# Fitting a nanobody to a Mycoplasmatota ribosome-associated protein

How does a binder cover hydrophobic side chains without stranding the charges beside them? That is the problem on this ribosome-associated protein from Mycoplasmatota, where the site mixes phenylalanine, leucine and isoleucine with acidic and basic residues. All structures and outcomes here are computed, and none is measured.

Target, possibly one domain of the protein: MKIVRIDTEFITLGQFLKFTGLIDSGAMAKVFLQDHFVLINGEKEQRRGKKLYPGTQLSINNEVFRVESQ

Starting nanobody: QVQLQESGGGLVQPGGSLRLSCAASGDISGILRVGWYRQAPGHQRELVAVKYVISRTNYTESVKGRFTISRDNARKMVYLQMNSLKPEDTAVYYCNAADLIFRPNDYDEYNYWGQGTQVTVSS

Backbone model:
């Protein structure tokens, strides 16, 4: 499991994908979410604007992440 | 804290190969990017290869096709396979691990470094 630290109230799923290096630009987020199986707290998510707060768990391509505050 | 220790450097003939290893210890759960840098005498430290933990790999142009960065998550190891070595590859090679923190307009980056391992390619 990987820890993604944020110094903000939340990070959006689109920002998360860019920040972790899964996509090169925010414009690619919609395509990525259509083509990949992404779970947020165990439920499939395809909205790039989904807000991810500290404590959120994500599963992307069998890699598990947790968002945590700084 | 993260501690990094390189190994595998040495003296090699032009056209030869070496595999550098980097052993990580401590809590690496927050490390999102790993890489190798090098520094030759009289030069600034330069990027050689970088790998995001899930996907992207990037190389400096002078090593593309010759060097390969890889990772073994279970053993907490990062490797640099160096083939077709040239005298200009002579440098101290440093393992790097980056702890990234998301911020409103950018990110903060804290870098952990090993002590370096010497690679010398004879002329």
């Amino acid at each position: 499991m990987k820890i993604v630290r944020i110094d903000t109230e939340f990070i959006t799923l689109g920002q998360f994908l860019k920040f972790t290096g899964l996509i090169d630009s925010g414009a690619m987020a919609k395509v990525f979410l259509q083509d990949h199986f992404v779970l947020i707290n165990g439920e499939k998510e395809q909205r790039r604007g989904k807000k991810l707060y500290p404590g959120t768990q994500l599963s992307i391509n069998n890699e598990v992440f947790r968002v945590e505050s700084q | 804290q993260v501690q990094l220790q390189e190994s595998g450097g040495g003296l090699v003939q032009p056209g030869g190969s070496l595999r550098l290893s980097c052993a990580a210890s401590g809590d690496i759960s927050g490390i999102l990017r790993v890489g190798w840098y090098r520094q030759a005498p009289g030069h600034q430290r330069e990027l050689v290869a970088v790998k995001y933990v899930i996907s992207r790999t990037n190389y400096t142009e002078s090593v593309k096709g010759r060097f390969t960065i890889s990772r073994d998550n279970a053993r907490k190891m990062v490797y640099l396979q160096m083939n077709s070595l040239k005298p200009e590859d002579t440098a101290v090679y440093y393992c790097n691990a980056a702890d990234l923190i998301f911020r409103p307009n950018d990110y903060d980056e804290y870098n952990y470094w090993g002590q370096g391992t010497q690679v010398t390619v004879s002329s």

Numbering runs sequentially along each chain, not by an antibody scheme. The nanobody's CDR1 lies along the target's first strand, CDR2 meets the loop around target G21, and CDR3 reaches from that strand to the helix bearing target F19. All edits are to the nanobody. Each variant is built on and compared with the reference, the best design so far.

Variant 1. With Y52→T + D99→Y + F102→V, the modelled interface deteriorates sharply, leaving no reliable pose. In the reference, CDR2's Y52 touches target G21 and CDR3's D99 pairs with target R5, while F102 packs against target I6, T8, I11, Q15 and F19. Shrinking two rings and removing a charge could each be costly.

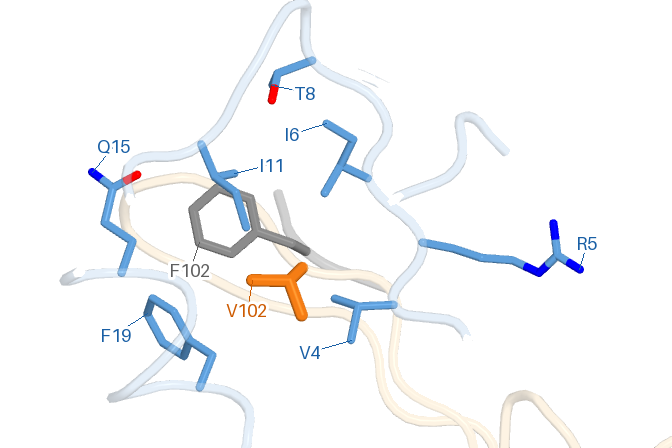
F102→V near target I6, I11 and F19, with the old side chain gray, the new one orange and target residues blue. Each close-up shows one of several predicted models, with close polar atoms joined by dashes; the text follows the consensus of the predictions, so the two can differ.

Variant 2. S29→L + G30→I + I101→Y also makes the modelled interface much worse, with no trustworthy placement. CDR1's S29 had a backbone hydrogen bond to target I3, G30 grazed target I3 and R5, and I101 rested on target R5, I6 and Q70. Larger side chains may crowd this strand.

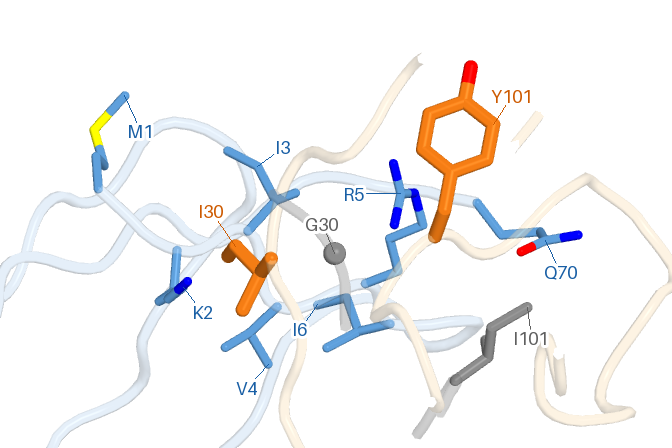
I101→Y and G30→I, laid onto the earlier pose, near target I3, R5 and Q70.

Variant 3. I28→A + I54→L + R103→K improves the modelled interface and becomes the reference. In CDR2, L54 keeps isoleucine's contacts with target L22, E63 and F65, reaches I60 and T20, and forms a backbone hydrogen bond with T20. Leucine's shape may suit this largely hydrophobic patch, though the edits share the credit. K103 preserves the salt bridge to target D7, and position 28 still only brushes target K2.

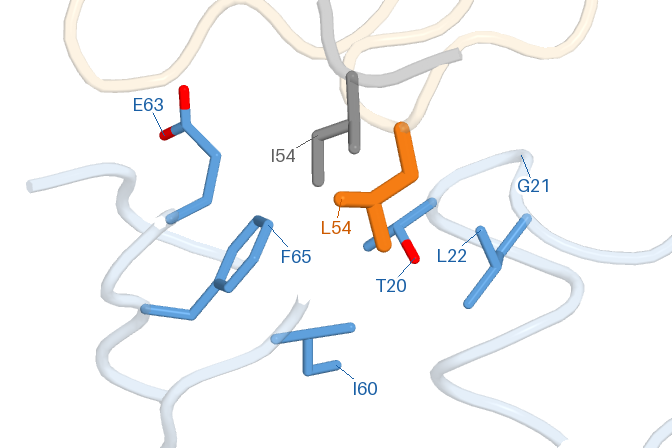
I54→L among target T20, L22, I60, E63 and F65.

Variant 4. Under G30→S + S55→D + N58→K, the modelled interface improves greatly, and all three edits carry forward. S30 now packs against target R5. K58 makes a salt bridge to target D24, where asparagine had no lasting contact, so charge pairing is a plausible contributor. Position 55 holds no steady contact before or after. Nearby, L54 leaves target T20 and hydrogen-bonds through its backbone to target E63.

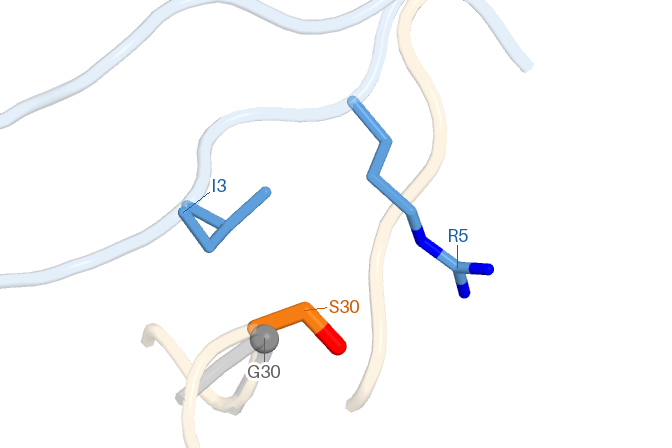
G30→S beside target I3 and R5.

Variant 5. The edits are L32→I + L100→I + Y107→L, and the modelled interface deteriorates so far that no dependable pose remains. All three original residues touched target F19, with CDR1's L32 also on target V4. The replacements are still hydrophobic, which suggests that shape matters around this ring.

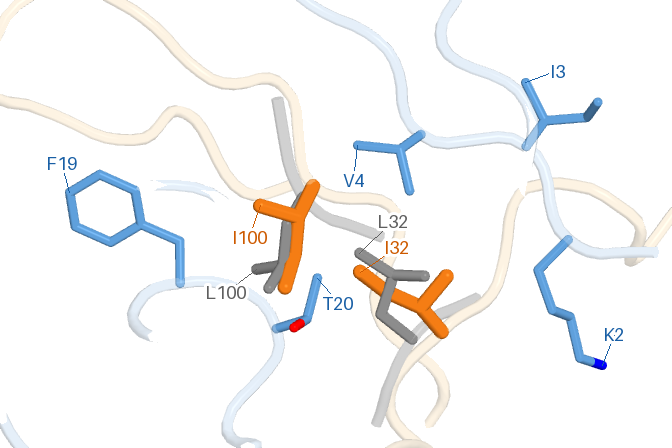
L32→I and L100→I near target V4, F19 and T20.

Variant 6. V53→P + L54→F + D99→N brings a large deterioration in the modelled interface. Neutral N99 loses the salt bridge to target R5. P53 sits on target T20 instead of L22 and F65, while F54 still occupies leucine's patch. The contacts from S30 to target R5 and from K58 to target D24 also disappear, so the damage extends beyond the edited positions.

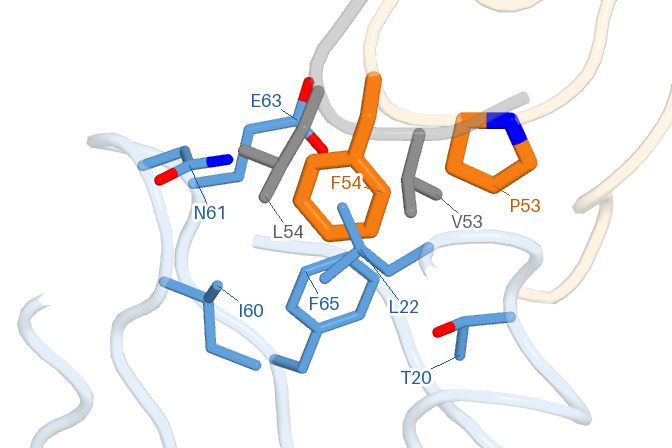
L54→F and V53→P near target T20, L22, I60 and F65.

Variant 7. V53→P + I101→T improves the modelled interface, giving a new reference. This time P53 keeps valine's contacts with target L22 and F65, so variant 6 probably suffered from its other edits or their combination with proline. T101 retains target R5 and Q70 and picks up I6; a small polar side chain may suit those partly polar surroundings. Meanwhile, L32 trades target F19 for K2.

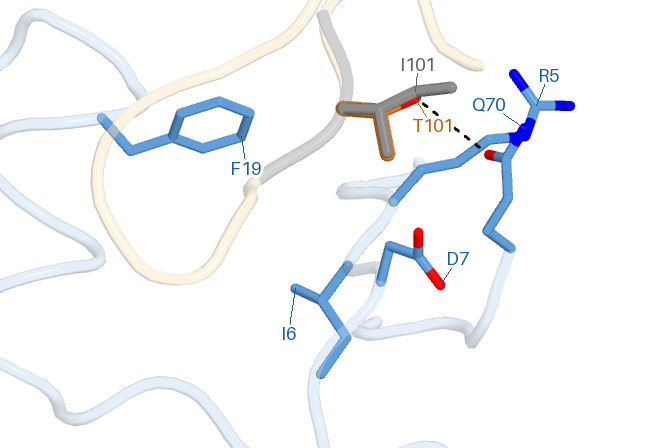
I101→T beside target R5, I6 and Q70.

Variant 8. After D99→Y + P104→T + Y107→Q, the modelled interface is far worse. Y99 hydrogen-bonds to target R5 and Q70 but cannot supply aspartate's negative charge, and T101 loses its packing on R5. T104 only skims target T8, where proline packed, while Q107 still meets target F19. The new hydrogen bonds apparently do not make up for the losses.

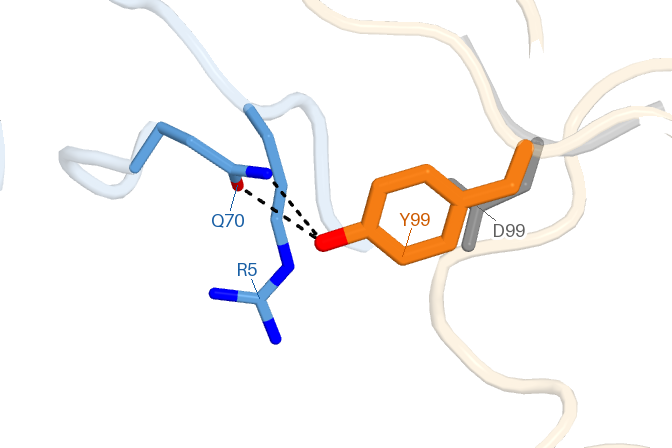
D99→Y with target R5 and Q70.

Variant 9. S30→A + T57→R + D99→E leaves the modelled interface essentially unchanged, and the reference stays. A30 packs on target R5 as serine did, E99 keeps the salt bridge to it, and position 57 has no steady contact either way. The hydroxyl at 30 looks dispensable, and either acid seems to serve at 99.

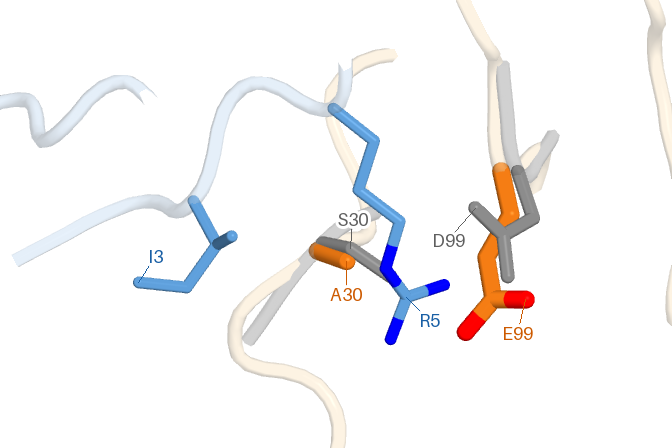
S30→A and D99→E near target I3 and R5.

Variant 10. With K58→H + L100→Y + P104→H, the modelled interface deteriorates heavily. Histidine at 58, shorter and mostly neutral, loses the salt bridge to target D24. H104 hardly reaches target T8, echoing the previous replacement of that proline. Y100 stays on target F19, so the other two edits offer the more visible explanation.

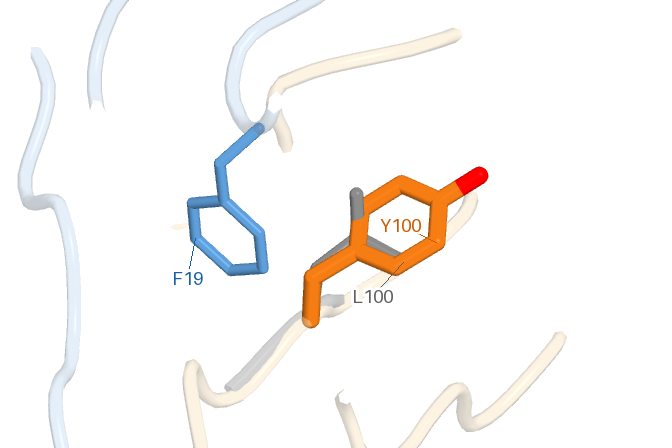
L100→Y beside target F19.

Variant 11. D99→G + F102→N sends the modelled interface steeply downhill, and the nanobody adopts a different pose. G99 has no side chain to pair with target R5. N102 merely grazes target D7 and T8, having lost both phenylalanine's broad packing and the backbone hydrogen bonds to target R5 and D7. The ring may normally hold that stretch of backbone in register.

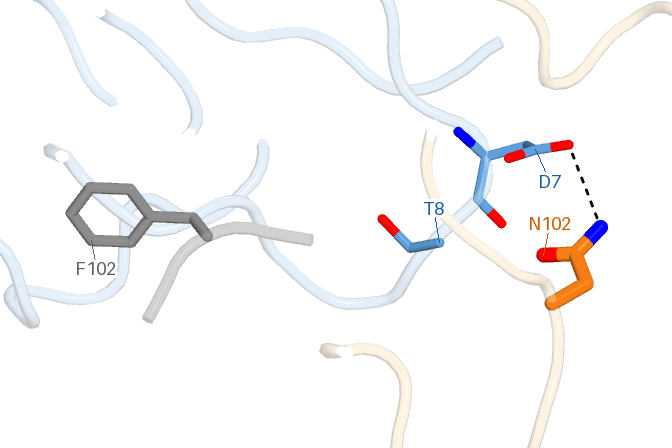
F102→N near target D7 and T8, with the old binder laid onto the new pose.

Variant 12. For L32→V + L100→I, the modelled interface deteriorates severely and yields no credible pose. L32 had packed on target K2, V4 and T20, and L100 on target F19. As in variant 5, both replacements branch close to the backbone, which may spoil the fit. Both variants contain L100→I, so that edit could explain either result.

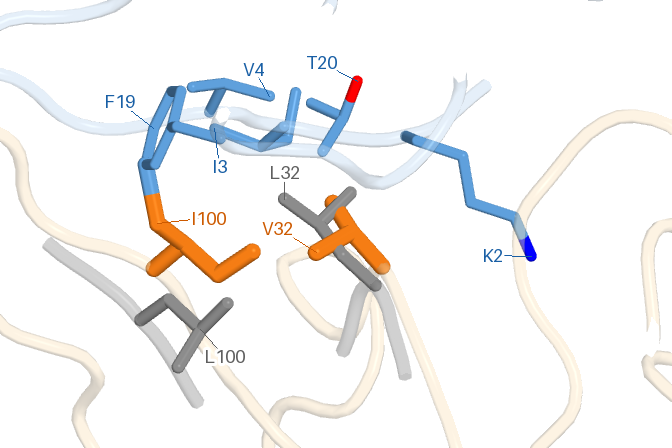
L32→V and L100→I near target K2, V4, F19 and T20.

Variant 13. L100→F + T101→E + F102→Y leaves the modelled interface far worse, without a settled pose. These consecutive CDR3 residues had covered target F19, R5 and I6. Tyrosine may push a hydroxyl into the mostly hydrophobic space that F102 fills, but added bulk at 100 or charge at 101 could also be responsible.

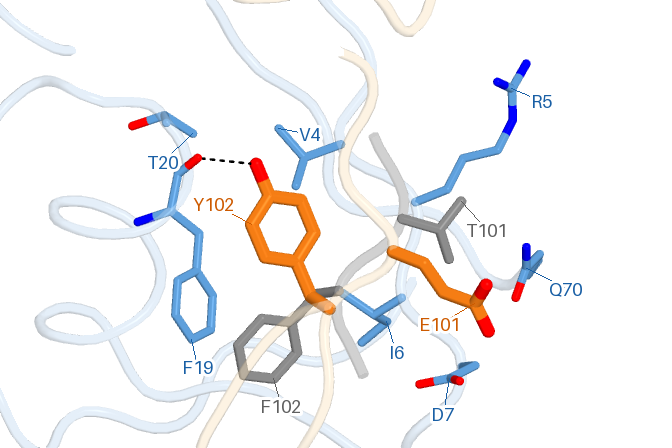
F102→Y and T101→E near target R5, I6, F19 and Q70.

Variant 14. On making S30→F + R56→L + K103→H, the modelled interface deteriorates drastically, and placement becomes uncertain. R56 had hydrogen-bonded to the backbone of target G21, packed on L22 and paired with D24; leucine's side chain can offer only the packing. Histidine probably weakens K103's pairing with target D7, and F30 puts a ring where serine fitted against target R5.

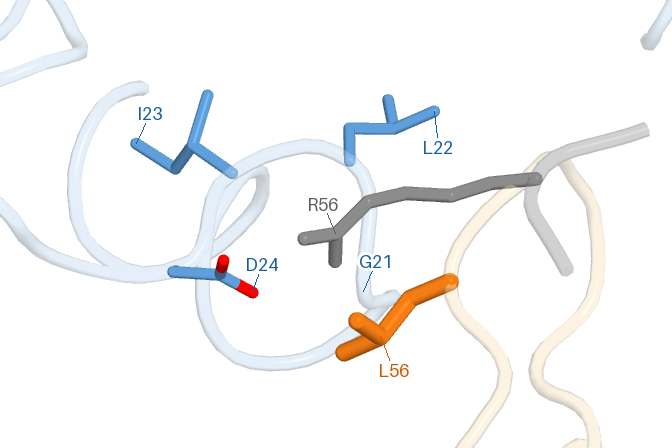
R56→L beside target G21, L22 and D24.

Variant 15. R56→T + T101→F causes a major deterioration of the modelled interface, again with no reliable pose. Threonine lacks the charge and reach that R56 brought to target D24. Phenylalanine at 101, like tyrosine earlier, may be too large beside target R5, I6 and Q70.

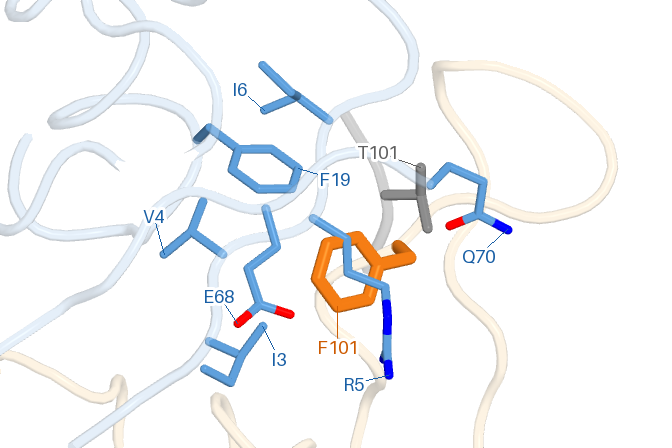
T101→F, laid onto the earlier pose, near target R5, I6 and Q70.

Variant 16. With S30→Y + L32→E + L54→V, the modelled interface is much poorer, and no convincing pose emerges. Y30 adds bulk by target R5, E32 brings charge to where leucine touched target V4, and V54 shortens the side chain that reached target L22 and I60. Any of these could be to blame.

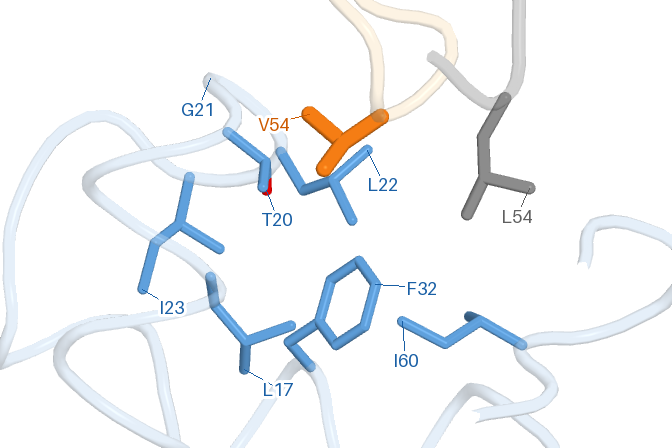
L54→V, laid onto the earlier pose, near target T20, L22 and I60.

The best design overall is variant 7, carrying I28→A + G30→S + V53→P + I54→L + S55→D + N58→K + I101→T + R103→K. Its modelled interface is confidently predicted and greatly improved over the start.

Final nanobody: QVQLQESGGGLVQPGGSLRLSCAASGDASSILRVGWYRQAPGHQRELVAVKYPLDRTKYTESVKGRFTISRDNARKMVYLQMNSLKPEDTAVYYCNAADLTFKPNDYDEYNYWGQGTQVTVSS

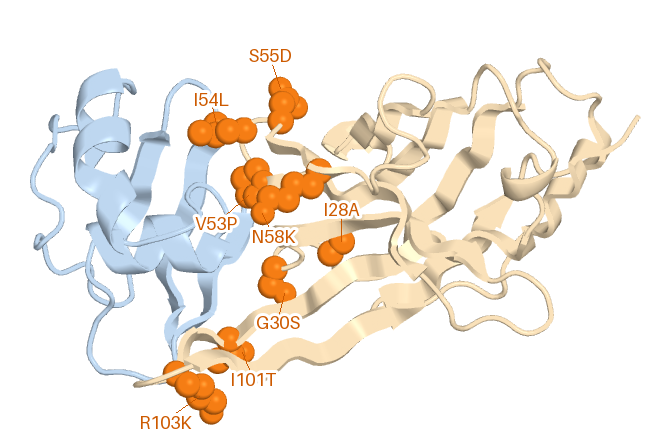
The final complex, with the target pale blue, the nanobody pale orange and side chains that differ from the start as orange spheres.

So what does this target want? Because edits came in groups, preferences at single positions are inferences. The predictions favor a hydrophobic center, with nanobody F102 against target I6, I11 and F19, and L100 and Y107 also on F19. They favor leucine at 32 against target V4, P53 and L54 around target L22, and proline at 104 on target T8. Backbone hydrogen bonds from nanobody 29 and 102 fasten the target's first strand.

Around that packing, the predictions favor matched charges: an acid at nanobody 99 for target R5, R56 and K58 for target D24, and lysine or arginine at 103 for target D7. They lean toward serine or alanine at 30 and a compact residue such as threonine at 101. The things to avoid are rings at 30 or 101, neutralizing the salt bridges, replacing F102, and assuming that isoleucine or valine can stand in for leucine.